The target was Tc_p025, from Herpesvirales.

Target sequence: MPSSDFSVTPIRFGIVLPNRATPGSAAHDLFYEAGALPLVIAPGETVEVKTGLMVTTLPKDGFMSVHAKSGLFVKREINVKEMKFYLGEEVVVFLTNLNQERSYTLNPRDKMAQLICRPCDTEEEIFYLCKYGRETSNTKIDTILANERGTFGTTNCINPGTFGLVKHDRSTRSKNRLAEKALAGVIDSDYEDVLYLCYHRSANAPVSSNGARMFIYKYDQDVYLDGKKPSTVRSGGFGSTGFY

Starting minibinder sequence: GLTELQEFVLDNLIADAEEAGLPEEIEEALEEMKYGGLSFEEVAEIAESLIAQVREIREAATSNENRHNFREIITQLKFLLKVTKQSIAEEAQ

This is the structural model for those sequences.
């Protein structure tokens, strides 16, 4: 039975309603306005994009949070500032173009971020991912393979109705610069592959990173902000659900 | 000595506590757990005390961002407590 505990209301024409790509996706995709002009994000620039979606219904203690999409980060070098929104607030997205040479153009209806309906600010559990994968290169975005614990593959440690949020190691180096240049990855409960730690090459990501942390949070799996339950099943990661 | 996992957890706790702007006595207690040569029982006792203290600070906080950050610190402290208690139990076997 679809839940009405969370809702957003478009405040102008041309707003594309957020949707969940699969039944196991914790997040709804957020889209750039259908009626907007293309937005050019210069190398190194951060821009604020107002979604035109107002948070109109939340359960007690609930909120909505905005997150980066892994495919957009890895394939287009675009990061998104993690943010929380409460009743009566417009959802906004801060996009950073991490590429130092090329502009990124955000076109009408492009997926630019994702939104999670959070019934409470209480985490279920935390996992420490103490092993990191391959050394990153200074010249390109790389995927760092991190499978630190044989006892918790991704599919075994994230129960339905929860998601994992991967936060990079903050015990070394400039924490603020790393936060902008590392993906805080949303891991769905139906994700069946190896967990990746993703850094942009401009982070000078430490060869000796100690690992990462994965916080486990609840989301409301019965909420569909566009009123449509998806039938598509997961077929991989990093934009496998039709993004790039 | 602490296990490598406990040290990793404490390193992140110290960094997160500083970033969140928790009182310096919280950070000092975290550093005491890391460097003080404490027994697992002593580490567990301090972790329990810090959980209570950070909960109190969180209840008084007015910023949603601060309340979130303090919650994440509590979660990491609970993890530290859990693995420390496991080490205590393993030593007793």
């Amino acid at each position: 039975m679809p839940s009405s505990d969370f809702s957003v209301t478009p405040i102008r024409f041309g707003i594309v309603l957020p949707n969940r790509a699969t039944p196991g996706s914790a997040a709804h995709d957020l889209f750039y306005e259908a009626g907007a002009l293309p937005l050019v994000i210069a190398p190194g620039e951060t821009v604020e994009v107002k979604t035109g979606l107002m948070v109109t219904t939340l359960p007690k203690d609930g909120f909505m949070s905005v997150h980066a999409k892994s495919g957009l980060f890895v394939k287009r070098e675009i990061n998104v500032k993690e943010m929380k929104f409460y009743l009566g607030e417009e959802v906004v997205v801060f996009l950073t173009n991490l590429n130092q040479e090329r502009s990124y153009t955000l076109n009408p209806r492009d997926k630019m971020a994702q939104l999670i309906c959070r019934p409470c600010d209480t985490e279920e559990e935390i996992f420490y991912l103490c092993k990191y994968g391959r050394e990153t290169s200074n010249t390109k975005i790389d995927t760092i393979l991190a499978n630190e614990r044989g006892t918790f593959g991704t599919t075994n440690c994230i129960n339905p109705g929860t998601f994992g949020l991967v936060k990079h190691d903050r015990s070394t180096r400039s924490k603020n610069r790393l936060a902008e240049k590392a993906l805080a990855g949303v891991i769905d409960s139906d994700y069946e592959d190896v967990l990746y730690l993703c850094y942009h090459r401009s982070a000078n990501a430490p060869v000796s990173s100690n690992g990462a942390r994965m916080f486990i949070y609840k989301y409301d799996q019965d909420v569909y902000l566009d009123g449509k339950k998806p039938s598509t099943v997961r077929s991989g990661g990093f934009g496998s659900t039709g993004f790039y | 000595g602490l296990t490598e996992l406990q040290e990793f957890v404490l390193d992140n706790l110290i960094a997160d506590a500083e970033e969140a702007g928790l009182p310096e006595e919280i950070e000092e207690a975290l550093e005491e757990m890391k460097y003080g040569g404490l027994s697992f029982e002593e580490v567990a006792e301090i972790a329990e005390s810090l959980i209570a203290q950070v909960r109190e600070i969180r209840e008084a906080a007015t910023s949603n961002e601060n309340r979130h950050n303090f919650r994440e610190i509590i979660t990491q402290l609970k993890f530290l407590l859990k693995v420390t208690k496991q080490s205590i139990a393993e030593e007793a076997q």

All structures and effects on binding described here were predicted computationally, and should be read as plausible estimates rather than measurements.

The first trial, E72->F in helix 4 of the binder, had a strongly negative predicted effect. The glutamate had formed a salt bridge with target K167 and a hydrogen bond with target Y217, while resting against F215. With phenylalanine, the binder could not be placed reliably on the target. A ring might have suited the aromatic neighbours, but it could supply neither polar interaction, which probably mattered more.

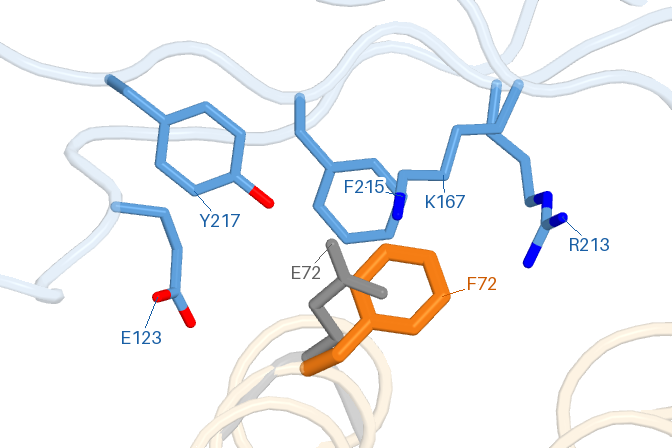
E72->F overlaid on the earlier pose near target E123, K167, R213, F215 and Y217, with the old side chain in gray, the new one in orange and target residues in blue. Each close-up shows one of several predicted models, with close polar atoms joined by dashes; a bond that most other predictions lack is treated as absent in the text.

At the same position, E72->H was also predicted to be strongly negative, and gave no dependable binding arrangement. Histidine can form hydrogen bonds but lacks a negative charge to pair with target K167, so polarity alone seemed insufficient. The starting sequence remained the working design.

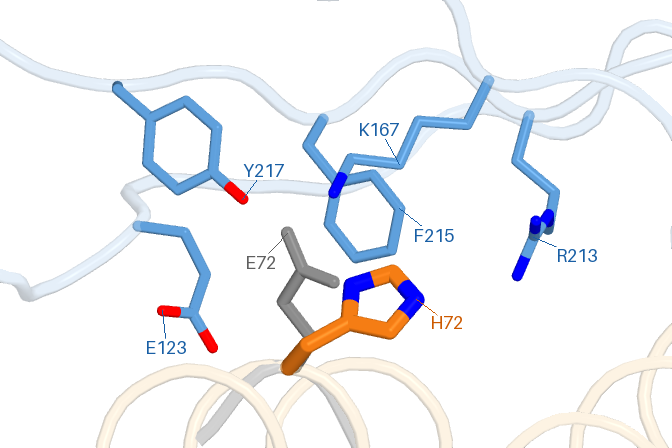
E72->H overlaid on the earlier pose, with target K167, F215 and Y217.

The change R71->M, also in helix 4, had a positive predicted effect and entered the working design. Arginine had lain against target E123, whereas methionine only grazed target D121, T122 and E124. Nearby, binder E65 gained a backbone hydrogen bond with target Y86, binder H68 met target F63, and binder T75 exchanged its hydrogen bond and packing with target E123 for contact with E125. These contacts did not readily explain why removing a positive charge beside an acidic loop helped.

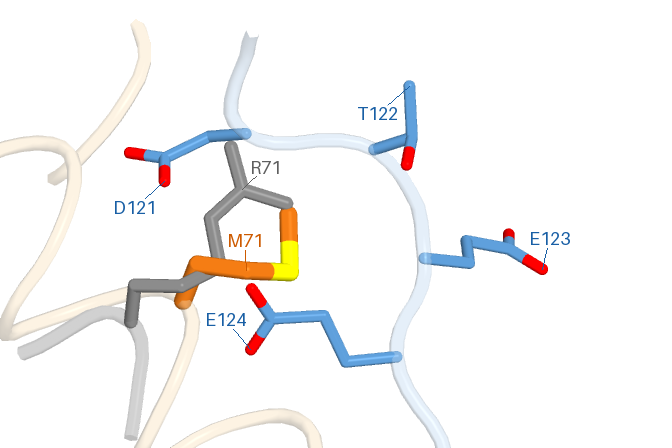
R71->M beside target D121, T122, E123 and E124.

For H68->F in helix 4, the prediction was strongly negative, and histidine was kept. It had sat against target F63, K84 and Y217, but the variant had no reliable placement. Histidine's smaller size or its polar ring nitrogens may have suited this partly charged site.

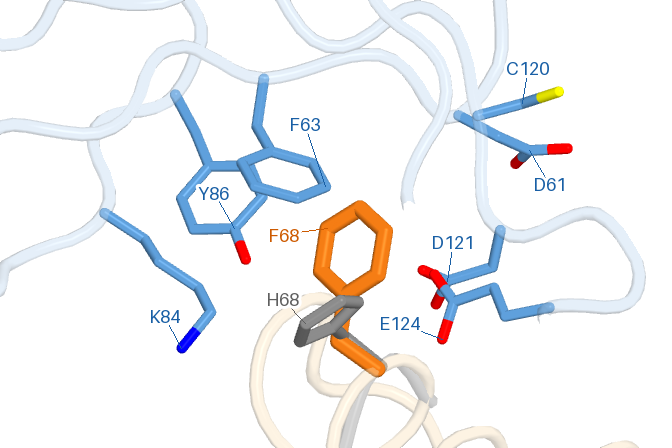
H68->F overlaid on the earlier pose, with target F63, K84, Y86 and D121.

In helix 1, F8->R produced a large positive predicted effect. Phenylalanine had packed against target Y128, D169, N210, G211 and A212. Arginine preserved the contact with Y128, formed a salt bridge with D169 and hydrogen-bonded to the target backbone at L129 and A212. It apparently satisfied polar groups that the ring had merely covered. Binder N12 also gained packing against target D169, although the contacts of binder D11 with target S171 and binder H68 with target F63 were lost, as was the backbone hydrogen bond between binder E65 and target Y86. The working design now carried both R8 and M71.

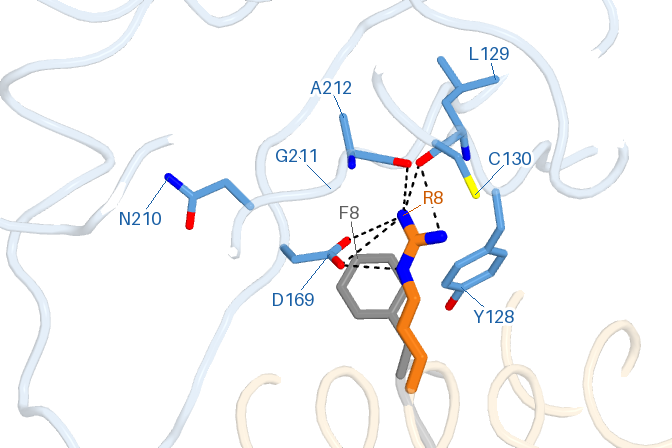
F8->R among target Y128, L129, D169, N210, G211 and A212.

The predicted effect of T75->R in helix 4 was strongly negative, and the change was discarded. Threonine had nestled against target E124 and I126, while arginine lay against target Y86 instead. The salt bridges from binder R58 to target D121 and from binder E72 to target K167 disappeared, along with the packing of binder H68 on target Y217. This pattern suggested that the long side chain did not fit and displaced the binder.

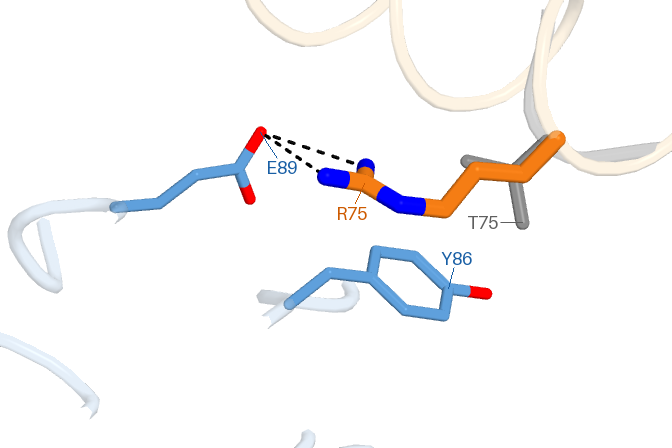
T75->R near target Y86 and E89, with the earlier binder overlaid on the new pose.

Reversing the charge at binder position 8, through R8->E, proved strongly negative in the prediction. No credible complex emerged, and arginine stayed. Glutamate could not donate hydrogen bonds to the backbone of target L129 and A212, and would presumably have been repelled by target D169.

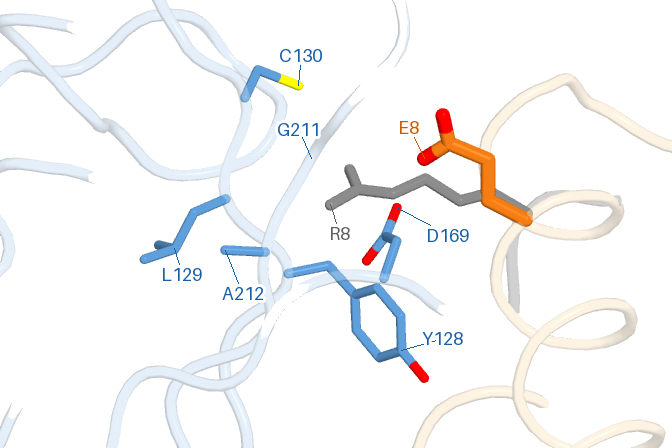
R8->E overlaid on the earlier pose, with target Y128, L129, D169 and A212.

The next trial, D16->T in helix 1, had a large negative predicted effect and was not carried forward. Aspartate had formed salt bridges with target R170 and R213, and with threonine the binder's position became uncertain. A neutral, branched side chain was probably a poor substitute for a carboxylate beside these arginines.

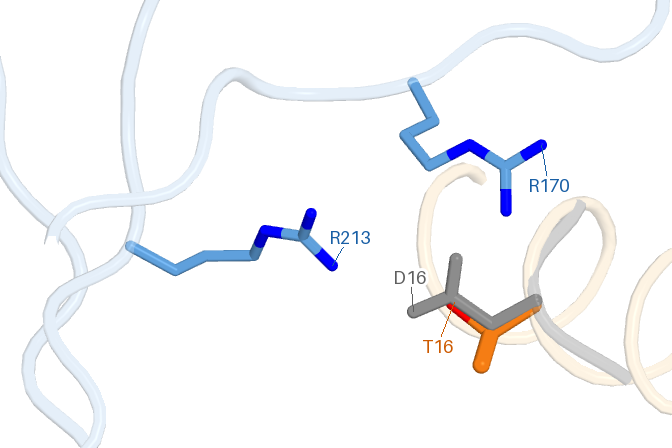
D16->T overlaid on the earlier pose, with target R170 and R213.

With R58->K in helix 3, the predicted effect was negative, so arginine was retained. It had engaged target D121 through both a salt bridge and a hydrogen bond to the backbone. Lysine made no persistent contact with the target, although binder N64 gained a backbone hydrogen bond with target Y86. Because the charge was unchanged, the reach and hydrogen-bonding geometry of arginine's guanidinium group likely made the difference.

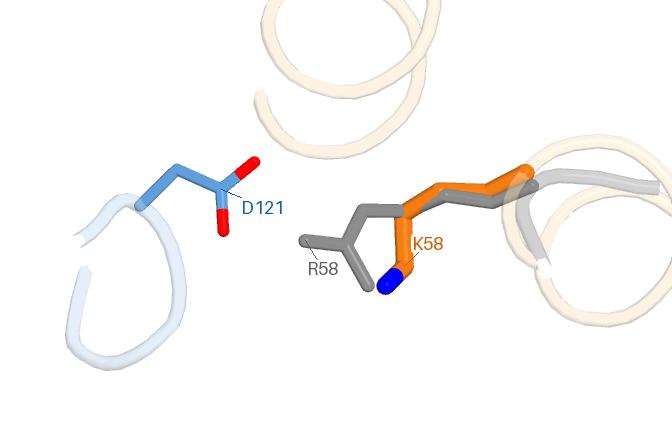
R58->K beside target D121.

A strongly negative prediction followed N12->W in helix 1, leaving the working design as it was. Asparagine had packed against and hydrogen-bonded to target D169 and R213, and had also bonded to the backbone of target R170. The tryptophan variant found no convincing orientation. Its bulky ring probably could neither fit this space nor reproduce the paired donor and acceptor of a small amide.

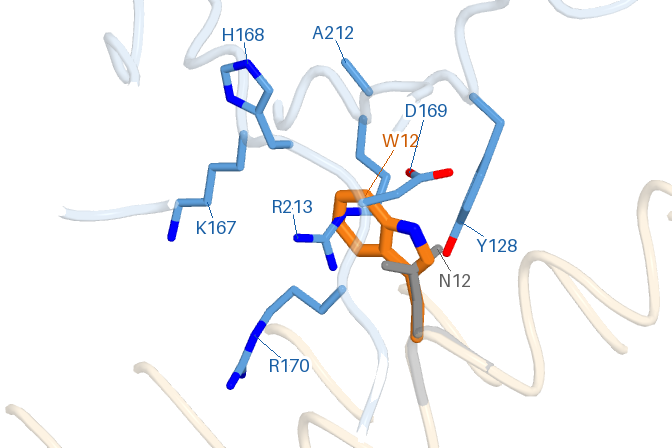
N12->W overlaid on the earlier pose, with target D169, R170 and R213.

Shortening an acidic side chain in helix 4, E65->D, was predicted to be essentially neutral. Both residues made only glancing contact with target K84 and Y86, consistent with a peripheral position where length mattered little. The working design kept glutamate.

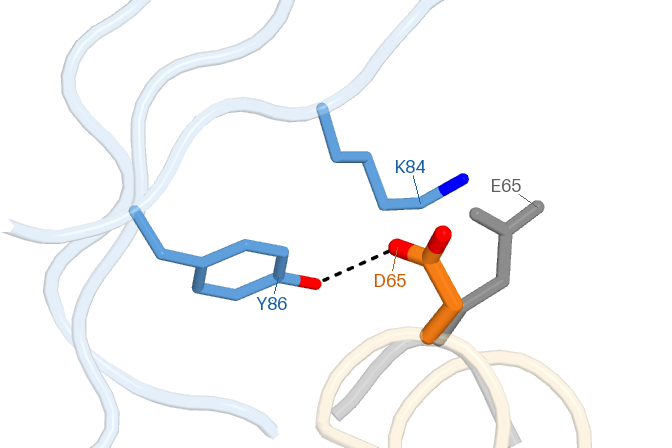
E65->D near target K84 and Y86.

The change R8->M in helix 1 was strongly negative in its predicted effect and was set aside. Methionine still lay against target Y128 and D169, but lacked the salt bridge to D169 and the hydrogen bonds to the target backbone. The backbone hydrogen bond between binder E65 and target Y86 returned, as did the contact of binder H68 with target F63, without making up the loss. Together with phenylalanine and glutamate, this result implied that the site rewarded positive charge and hydrogen-bond donors beyond simple packing.

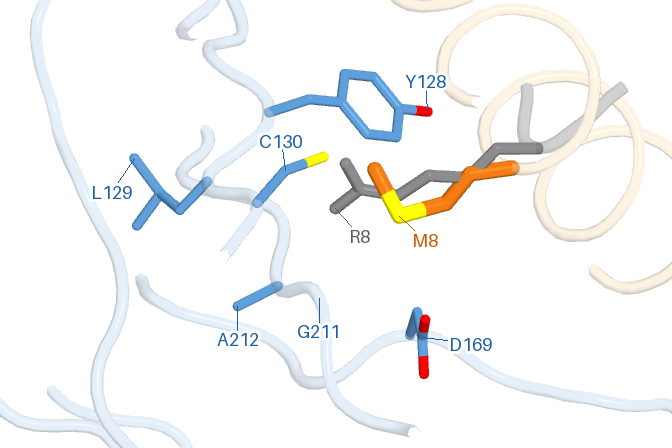
R8->M among target Y128, L129, D169 and A212.

In helix 4, Q76->W gave a large negative predicted effect, and glutamine was preserved. It had fitted against target I126 and F215 while hydrogen-bonding to target Y128 and R213. No trustworthy arrangement was obtained with tryptophan, which plausibly crowded the site and broke those bonds despite having hydrophobic neighbours.

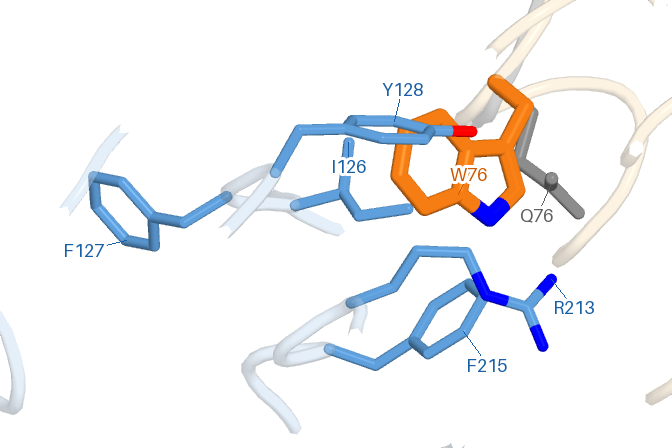
Q76->W overlaid on the earlier pose, with target I126, Y128, R213 and F215.

The prediction for M71->T in helix 4 showed no appreciable difference, and methionine remained. Both side chains rested against target D121, T122 and E123, while binder R58 switched its salt bridge from target D121 to E123. The earlier benefit at this position may therefore have come more from removing arginine than from any special property of methionine.

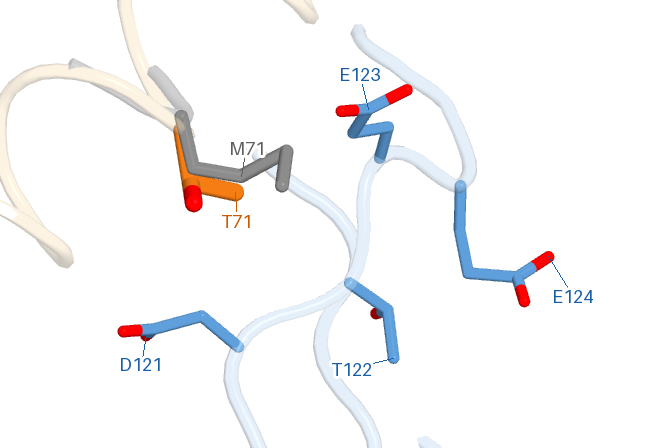
M71->T beside target D121, T122, E123 and E124.

For D16->S in helix 1, the predicted effect was strongly negative, so aspartate stayed. Its salt bridges with target R170 and R213 gave way to marginal contact, and binder H68 lost its packing against target Y217. Since unbranched serine fared poorly just as threonine had, the missing negative charge was the likeliest common cause.

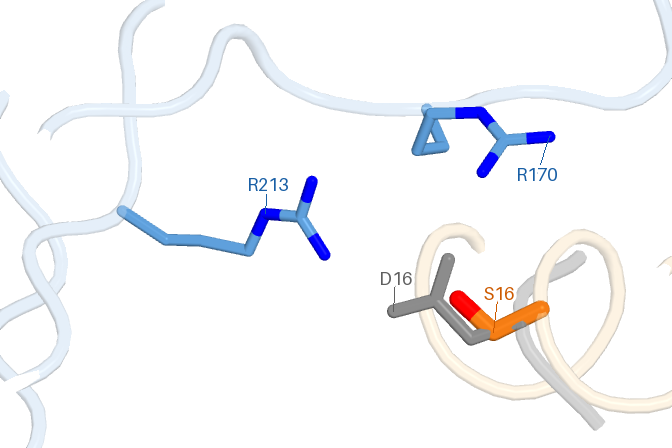
D16->S beside target R170 and R213.

The best design overall combined R71->M and F8->R, and its predicted binding was far better than that of the starting design.

Final sequence: GLTELQERVLDNLIADAEEAGLPEEIEEALEEMKYGGLSFEEVAEIAESLIAQVREIREAATSNENRHNFMEIITQLKFLLKVTKQSIAEEAQ

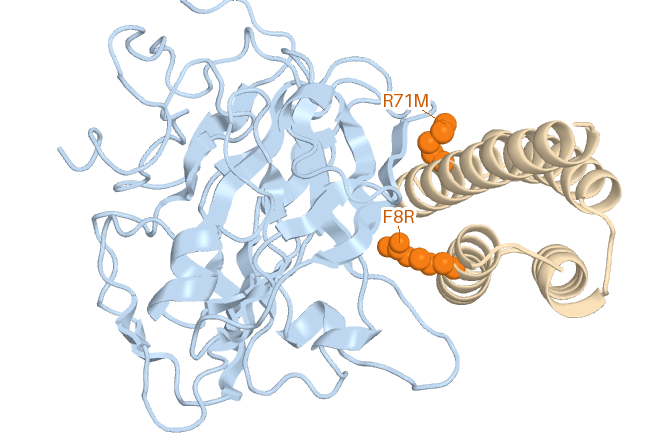
The final complex, with the target in pale blue, the binder in pale orange and the side chains from F8->R and R71->M as orange spheres.

Taken together, the predictions favored a binder that met this target's charged and polar groups closely, mainly through helices 1 and 4. In helix 1, they favored arginine at position 8 for target D169 and the nearby backbone, a small amide at position 12 for target D169, R170 and R213, and a carboxylate at position 16 for target R170 and R213. In helix 4, they favored histidine at position 68 beside target K84 and Y217, glutamate at 72 for target K167 and Y217, a compact residue such as threonine at 75 against target I126, and glutamine at 76 for target Y128 and R213. In helix 3, arginine was preferred to lysine at position 58, facing target D121.

In the final model, binder L5, V9 and F79 also packed around target Y128, and binder R55 and K78 paired with target E123, although these positions were not varied. Binder position 65 tolerated either acidic residue, and position 71 accepted methionine or threonine, with arginine less favorable. The predictions argued against placing phenylalanine at 68 or 72, tryptophan at 12 or 76, or arginine at 75, and against giving up the complementary charges at 8, 16 and 72.